Interviewer: The target is the HTH-type transcriptional regulator PuuR from Planctomycetaceae: MTTIEEKFGKIVRQLREQQGHSQEGFASLAGVHRTYMSSIERGKVQVSIHVAQKLADALGMPLSKVFAQLEKLP

The starting binder is a nanobody: QVQLVESGGGSVQAGGSLRLSCAASGQFALVLIVGWFRQAPGKEREGVAALRIYSGSTYYADSVKGRFTVSLDNAKNTVYLQMNSLKPEDTALYYCAADFRKTASESRPEDYKYWGQGTQVTVSA

Predicted starting complex, target first:
């Protein structure tokens, strides 16, 4: 069973890649350290609402729309 | 992937109006910007108008400000370009385009990944 952290990390990675950002470049845009960004995308950390909002801002999408994409995952 | 289909082109006399539609299918939720571009024979493709889907901010080229309006119908996943007070100089093939990036510039065609096939607008004197 896939955890919420794994689903969130997967969706952030997919959206970042669809936008053509490297993981390091996206981490810089979002204001997070690149190793933390790697852990987020692999679902290895519990992300705060504050960090989730920073990631959504970097994606240019409302956080609600990021979660809507997440909820489409199996 | 997102697919874009323009419609609403045609012929009108100067001073007339047309409304172009850009119907989107596929992953429209991922689109952050939709732009309208036009290309007249022998000229470079130029940005006409753009809409940032989530912020609602708009861009218009100086040549169309006050005459053209871009808008979104979320329920239909359709972006419109209302063109009023049309001039012969507005004659062109009109395209809608979309991109998934916040950093895409409103008026640069090379910043847009997805394109429609275009619809012709012809304005006679």
């Amino acid at each position: 069973m896939t955890t919420i952290e794994e689903k969130f990390g997967k969706i952030v990675r997919q959206l970042r890649e669809q936008q053509g950002h490297s993981q390091e470049g996206f981490a810089s845009l979002a204001g997070v350290h690149r190793t933390y960004m790697s852990s987020i995308e692999r679902g290895k950390v519990q992300v705060s609402i504050h960090v989730a909002q920073k990631l959504a801002d970097a994606l240019g999408m409302p956080l609600s729309k990021v979660f809507a994409q997440l909820e489409k995952l199996p | 992937q997102v697919q874009l289909v323009e419609s609403g082109g045609g012929s009108v006399q100067a001073g007339g109006s047309l409304r172009l539609s850009c119907a989107a299918s596929g992953q429209f939720a991922l689109v952050l910007i939709v732009g309208w571009f036009r290309q007249a024979p022998g000229k470079e493709r130029e940005g006409v108008a753009a809409l940032r889907i989530y912020s609602g901010s708009t861009y218009y080229a100086d040549s169309v400000k006050g005459r053209f309006t871009v808008s979104l119908d979320n329920a239909k996943n359709t972006v419109y370009l209302q063109m009023n007070s049309l001039k012969p100089e507005d004659t062109a093939l009109y395209y809608c385009a979309a991109d998934f990036r916040k950093t895409a510039s409103e008026s640069r065609p090379e910043d847009y990944k997805y394109w429609g096939q275009g619809t012709q607008v012809t304005v006679s004197a």

How does it sit on the target?

Designer: The predictions give it no reliable placement. All structures and binding effects here are computed, and would take experiments to confirm. Residues are numbered sequentially along each chain, without an antibody numbering scheme.

Interviewer: Take Y to F at position 54, in the binder's CDR2 loop, which has no established contacts.

Designer: Predicted binding is essentially unchanged. Removing the hydroxyl leaves the placement just as uncertain, and the starting sequence remains the working design.

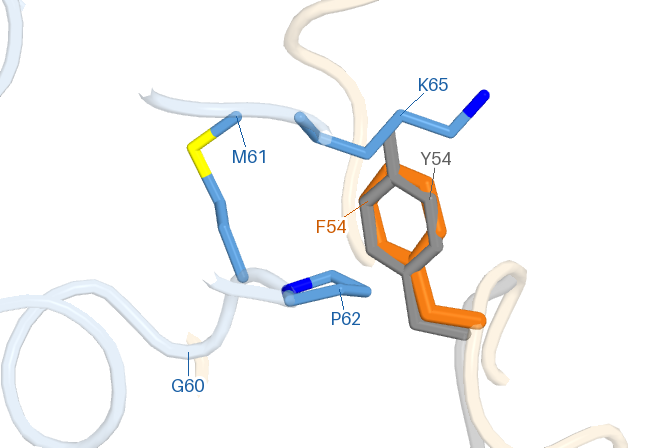
Y to F at position 54 near target G60, M61, P62 and K65, with the old side chain gray, the new one orange and target residues blue. These views use one predicted model apiece and draw its polar contacts as dashes; the discussion ignores those that don't recur across predictions.

Interviewer: What about T to E at position 103, in CDR3, also without a known partner?

Designer: The modelled interaction gets stronger, and this becomes the working design. E103 hydrogen-bonds to target H21. Its longer, acidic side chain probably reaches the histidine and helps anchor the loop.

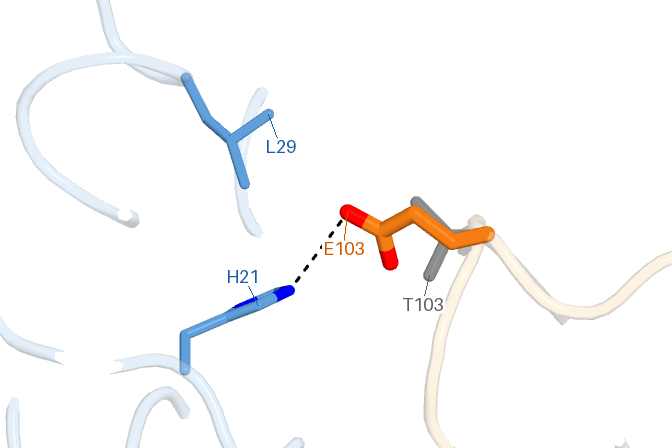
T to E at position 103, with target H21 and L29.

Interviewer: Next come A to V at position 29, in CDR1, and E to Q at 103. The alanine grazes target M61 and Q69, while the glutamate bonds to H21.

Designer: Together they are predicted to diminish binding, so neither stays. V29 rests against target Q69, but Q103 only brushes target H21 and L29. The lost hydrogen bond is a plausible cause, though the edits aren't separated.

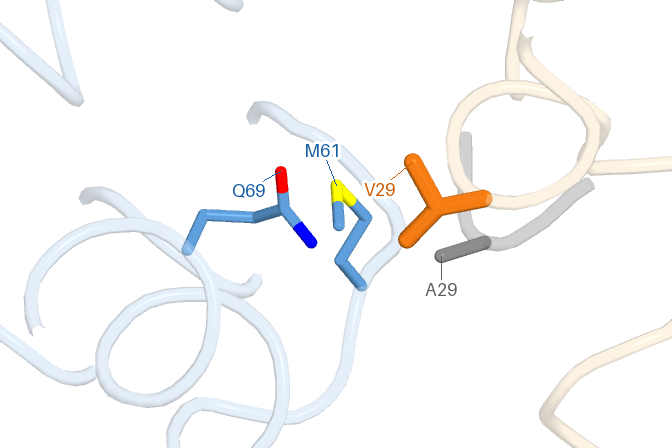
A to V at position 29, with target M61 and Q69.

Interviewer: And L to Q at position 32? That CDR1 leucine lies against target G60.

Designer: Predicted binding is much weaker, and the binder loses its defined placement. Glutamine may fit poorly against the backbone exposed at this glycine. The working design keeps leucine.

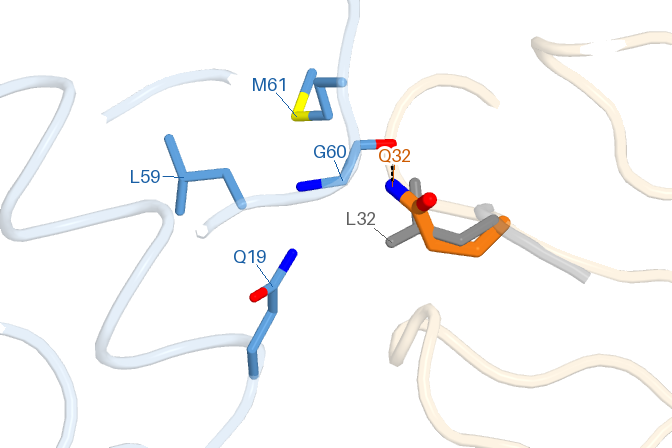
L to Q at position 32, with target Q19, L59, G60 and M61.

Interviewer: Consider F to L at position 100, in CDR3. The phenylalanine touches target Q18, and its backbone hydrogen-bonds to Q19.

Designer: The modelled interaction holds about level. Leucine keeps both contacts, suggesting that the ring is dispensable here. With no clear gain, F100 stays.

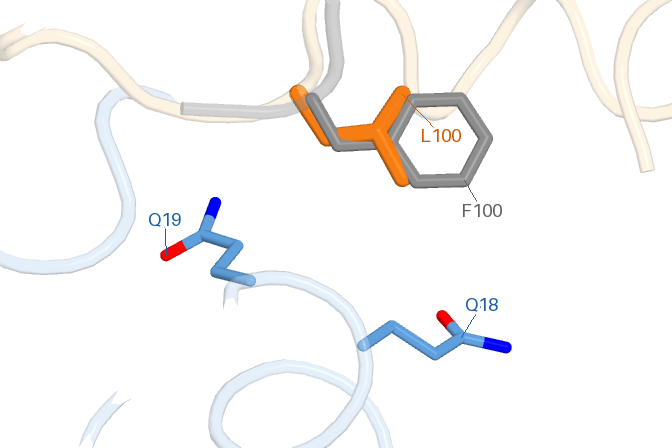
F to L at position 100, with target Q18 and Q19.

Interviewer: What does A to F at position 29 do, given alanine's faint contact with target M61 and Q69?

Designer: It is predicted to boost binding and joins the working design. F29 settles against target Q69, while binder L30 trades contact with target L15 for Q18. The broad ring likely covers surface that alanine hardly reaches.

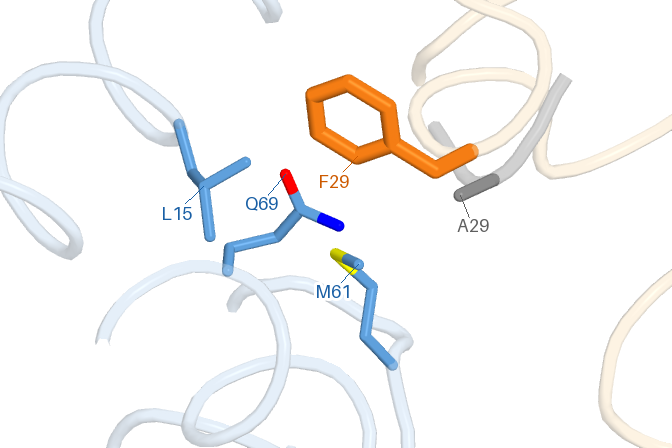
A to F at position 29, with target L15, M61 and Q69.

Interviewer: Now L to N at position 32, with K to Q at 102 in CDR3. The leucine meets target G60. The lysine lies along target L29, A58 and G60 and bonds to the backbone of D57.

Designer: The pair is computed to be unfavorable and is set aside. N32 hydrogen-bonds to the target's L59 backbone, Q102 to the D57 and A58 backbones, and both touch G60. Those bonds may not repay the loss of nonpolar contact.

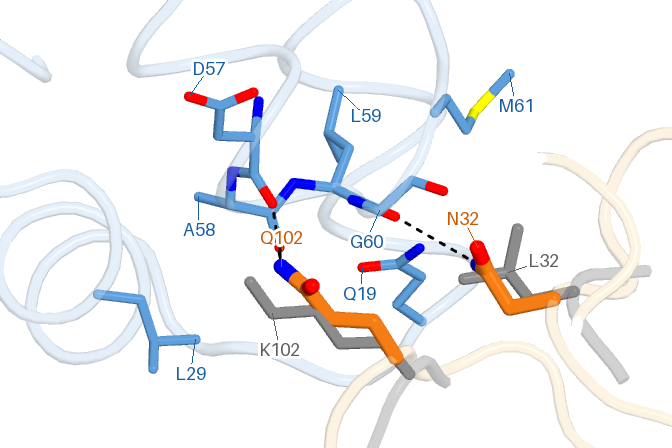
K to Q at position 102 and L to N at 32, with target Q19, L29 and D57 through M61.

Interviewer: How about F to R at position 29, replacing the ring that rests on target Q69?

Designer: Predicted binding is weaker, so phenylalanine stays. Arginine hydrogen-bonds to Q69, but a flexible, charged side chain seems a poor substitute for the ring's flat surface.

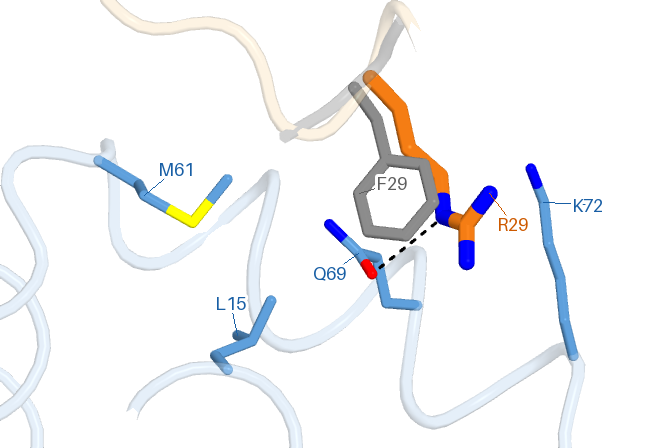
F to R at position 29, with target L15, M61, Q69 and K72.

Interviewer: And F to S at position 29, starting from that same contact with target Q69?

Designer: This is predicted to diminish binding too, and is dropped. Serine also bonds to Q69. With both long and short polar residues falling behind, nonpolar coverage appears more valuable here than a hydrogen bond.

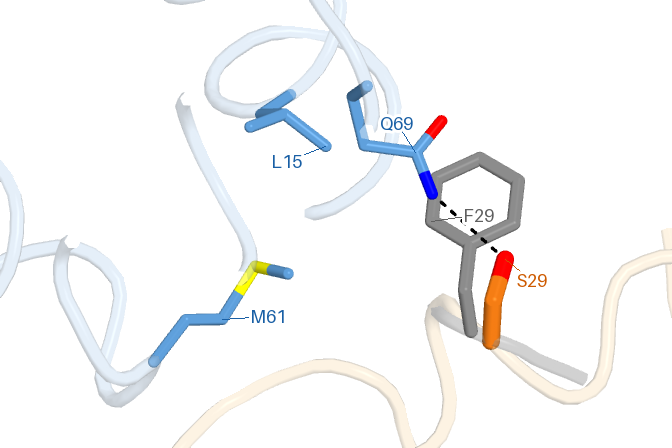
F to S at position 29, with target L15, M61 and Q69.

Interviewer: The next design combines F to A at position 29, V to M at 34, S to G at 55 and E to T at 103. F29 touches target Q69 and E103 bonds to H21, while V34 in CDR1 and S55 in CDR2 have no consistent partners.

Designer: The modelled interaction gets far weaker, with no dependable placement, and nothing carries forward. Undoing both earlier gains could explain it, although the other edits may contribute.

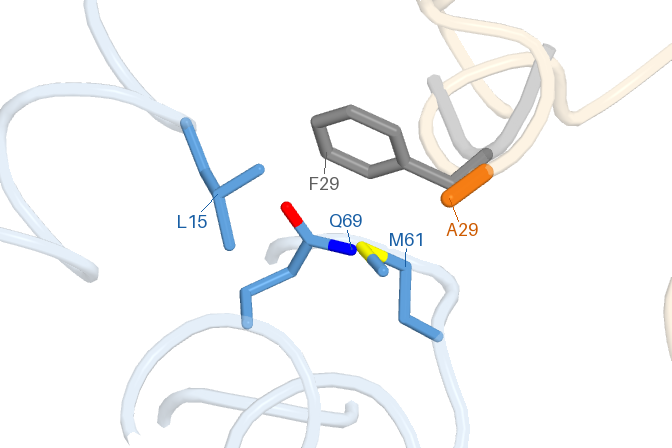
F to A at position 29, with target L15, M61 and Q69.

Interviewer: What happens with E to S at position 103 alone, where glutamate bonds to target H21?

Designer: That edit is computed to be unfavorable, so glutamate remains. Serine makes no lasting contact, and binder K102 loses touch with target A58. Serine is probably too short to reach H21, which may loosen the neighboring loop.

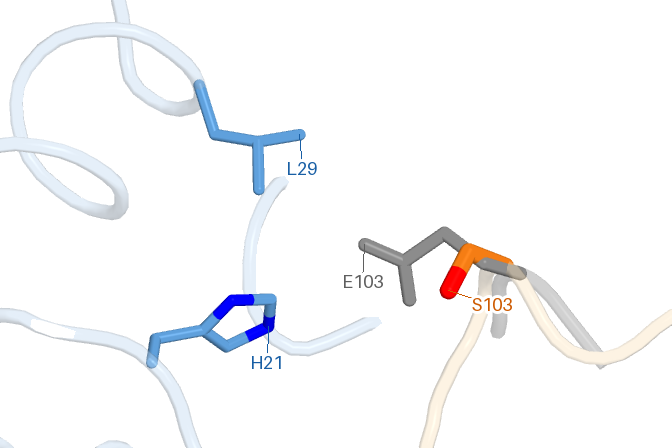
E to S at position 103, with target H21 and L29.

Interviewer: Take L to N at position 32, D to E at 99, F to M at 100 and K to Q at 102. L32 meets target G60, D99 in CDR3 has no steady partner, and F100's backbone bonds to Q19. K102 contacts target L29, A58, G60 and the D57 backbone.

Designer: Predicted binding is stronger, and all four enter the working design. N32 bonds to the target's L59 backbone and, like Q102, touches G60. M100 keeps the backbone bond and adds packing against Q19, while E99 has no regular contact. Binder L30 gains a backbone bond to target Q19, and binder R101 now meets H21.

The edits at 32 and 102 were unfavorable as a pair, so adding those at 99 and 100 changes the balance. Flexible methionine may let the loops settle closer, but its effect can't be separated from that of E99.

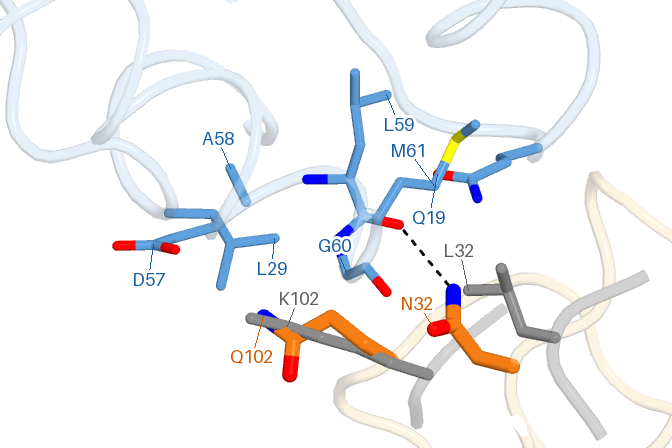
K to Q at position 102 and L to N at 32, with target Q19, L29 and D57 through M61.

Interviewer: Then L to V at position 30, in CDR1, with R to I at 101, in CDR3? The leucine touches target Q18 and bonds through its backbone to Q19, and the arginine leans on H21.

Designer: These are predicted to diminish binding sharply, leaving the binder's position unresolved, and both are discarded. Each new residue is shorter and branches near the backbone, so either could spoil the fit.

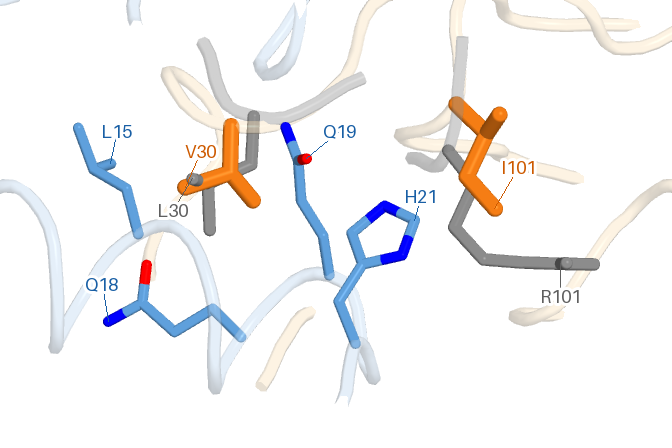
L to V at position 30 and R to I at 101, with target L15, Q18, Q19 and H21.

Interviewer: Suppose the only edit is L to I at position 30, beside target Q18 and Q19.

Designer: The modelled interaction gets much weaker, so leucine stays. Isoleucine only skims target L15 and Q18, and the backbone bond to Q19 disappears. Since the two residues are isomers, shape is the likely issue: earlier branching may keep the backbone from approaching.

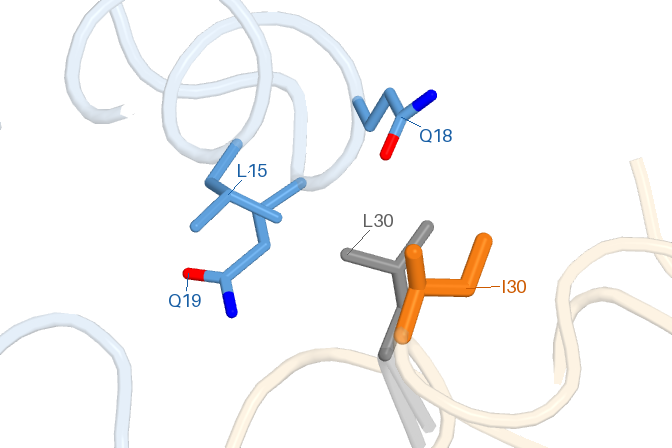
L to I at position 30, with target L15, Q18 and Q19.

Interviewer: Another design has F to Y at position 29, L to F at 30, Y to I at 54 and R to Y at 101. The old residues contact target Q69, the Q18 and Q19 pair, the M61, P62 and K65 patch, and H21, respectively.

Designer: The set is computed to be strongly unfavorable and isn't kept. No trustworthy placement emerges. Crowding at position 30 or losing the ring at 54 might contribute, but no single edit can be blamed.

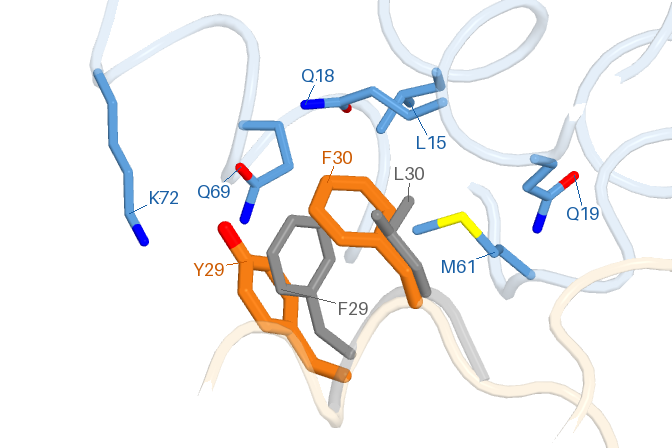
L to F at position 30 and F to Y at 29, overlaid on the earlier design's pose, with target L15, Q18, Q19, M61, Q69 and K72.

Interviewer: What of S to K at position 55 and R to K at 101? The serine has no stable contact, and the arginine rests against target H21.

Designer: Predicted binding is stronger, and the working design takes both. K101 touches target G20 and H21 and hydrogen-bonds to the G20 backbone. Lysine's slimmer tip may fit this loop better. K55 finds no steady partner, though an indirect contribution remains possible.

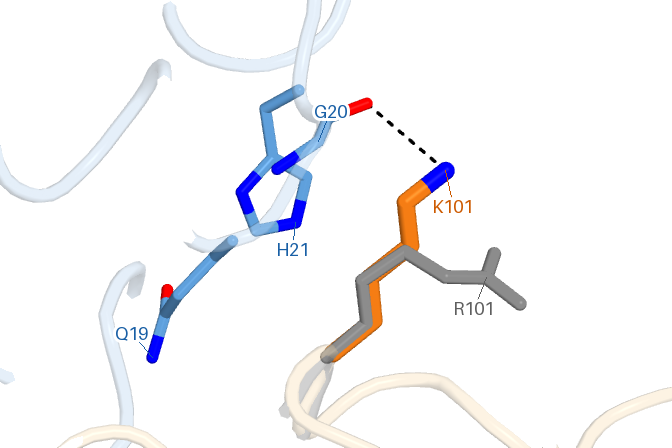
R to K at position 101, with target Q19, G20 and H21.

Interviewer: And M to F at position 100, with K to R at 101? The methionine touches and bonds to target Q19, while the lysine engages G20 and H21.

Designer: The modelled interaction gets weaker, so both are left out. F100 touches target Q18 and Q19 and retains its backbone bond. However, R101 contacts only H21, and binder L30 loses its bond to Q19. The bulkier pair may nudge both loops out of position.

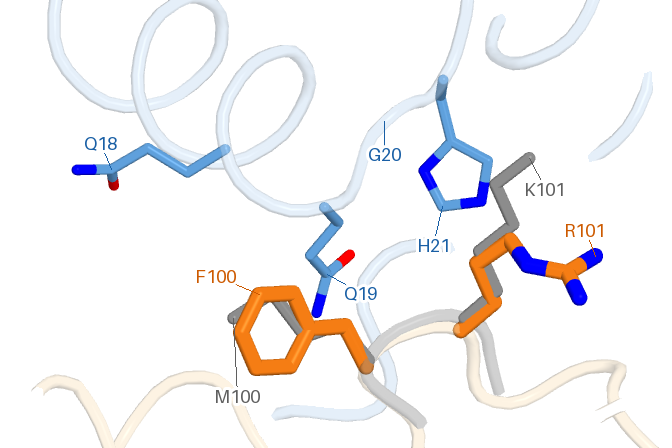
K to R at position 101 and M to F at 100, with target Q18, Q19, G20 and H21.

Interviewer: Which design comes out best overall?

Designer: The one carrying F29, N32, K55, E99, M100, K101, Q102 and E103. Its predicted binding is far stronger than the start's, and its interface is modelled with confidence.

Its sequence is: QVQLVESGGGSVQAGGSLRLSCAASGQFFLVNIVGWFRQAPGKEREGVAALRIYKGSTYYADSVKGRFTVSLDNAKNTVYLQMNSLKPEDTALYYCAAEMKQEASESRPEDYKYWGQGTQVTVSA

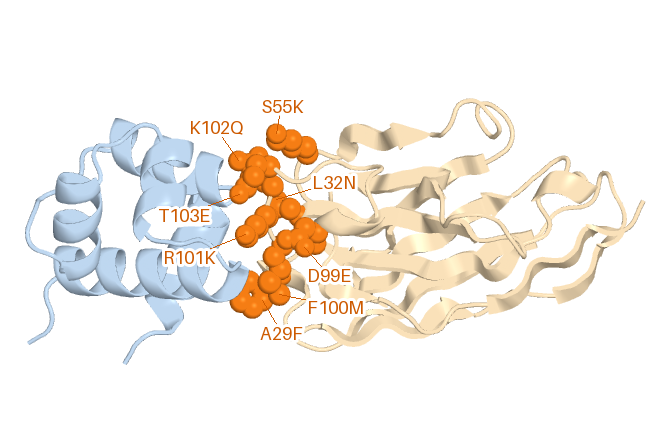
The whole final complex, with the target pale blue, the binder pale orange and side chains that differ from the start as orange spheres.

Interviewer: So what does this target want from a binder?

Designer: The predictions favor a close fit to two target loops, around G20 and G60, and their flanking helices. In CDR1, they favor a broad nonpolar ring at position 29 against target Q69, and leucine at 30 against Q18, its backbone bonding to Q19. In CDR2, Y54 covers target M61, P62 and K65, though its hydroxyl's value is unsettled.

In CDR3, they favor glutamate at 103, bonding to target H21 and touching target L29, along with methionine at 100 against Q19 and lysine at 101 reaching the G20 backbone. Binder N32 and Q102 meet target G60, but are favored only in combination with E99 and M100.

The predictions argue against arginine or serine at 29, early branching at 30, glutamine at 32 and shortening the side chain at 103. An added hydrogen bond does not guarantee a predicted gain, especially when it costs nonpolar contact.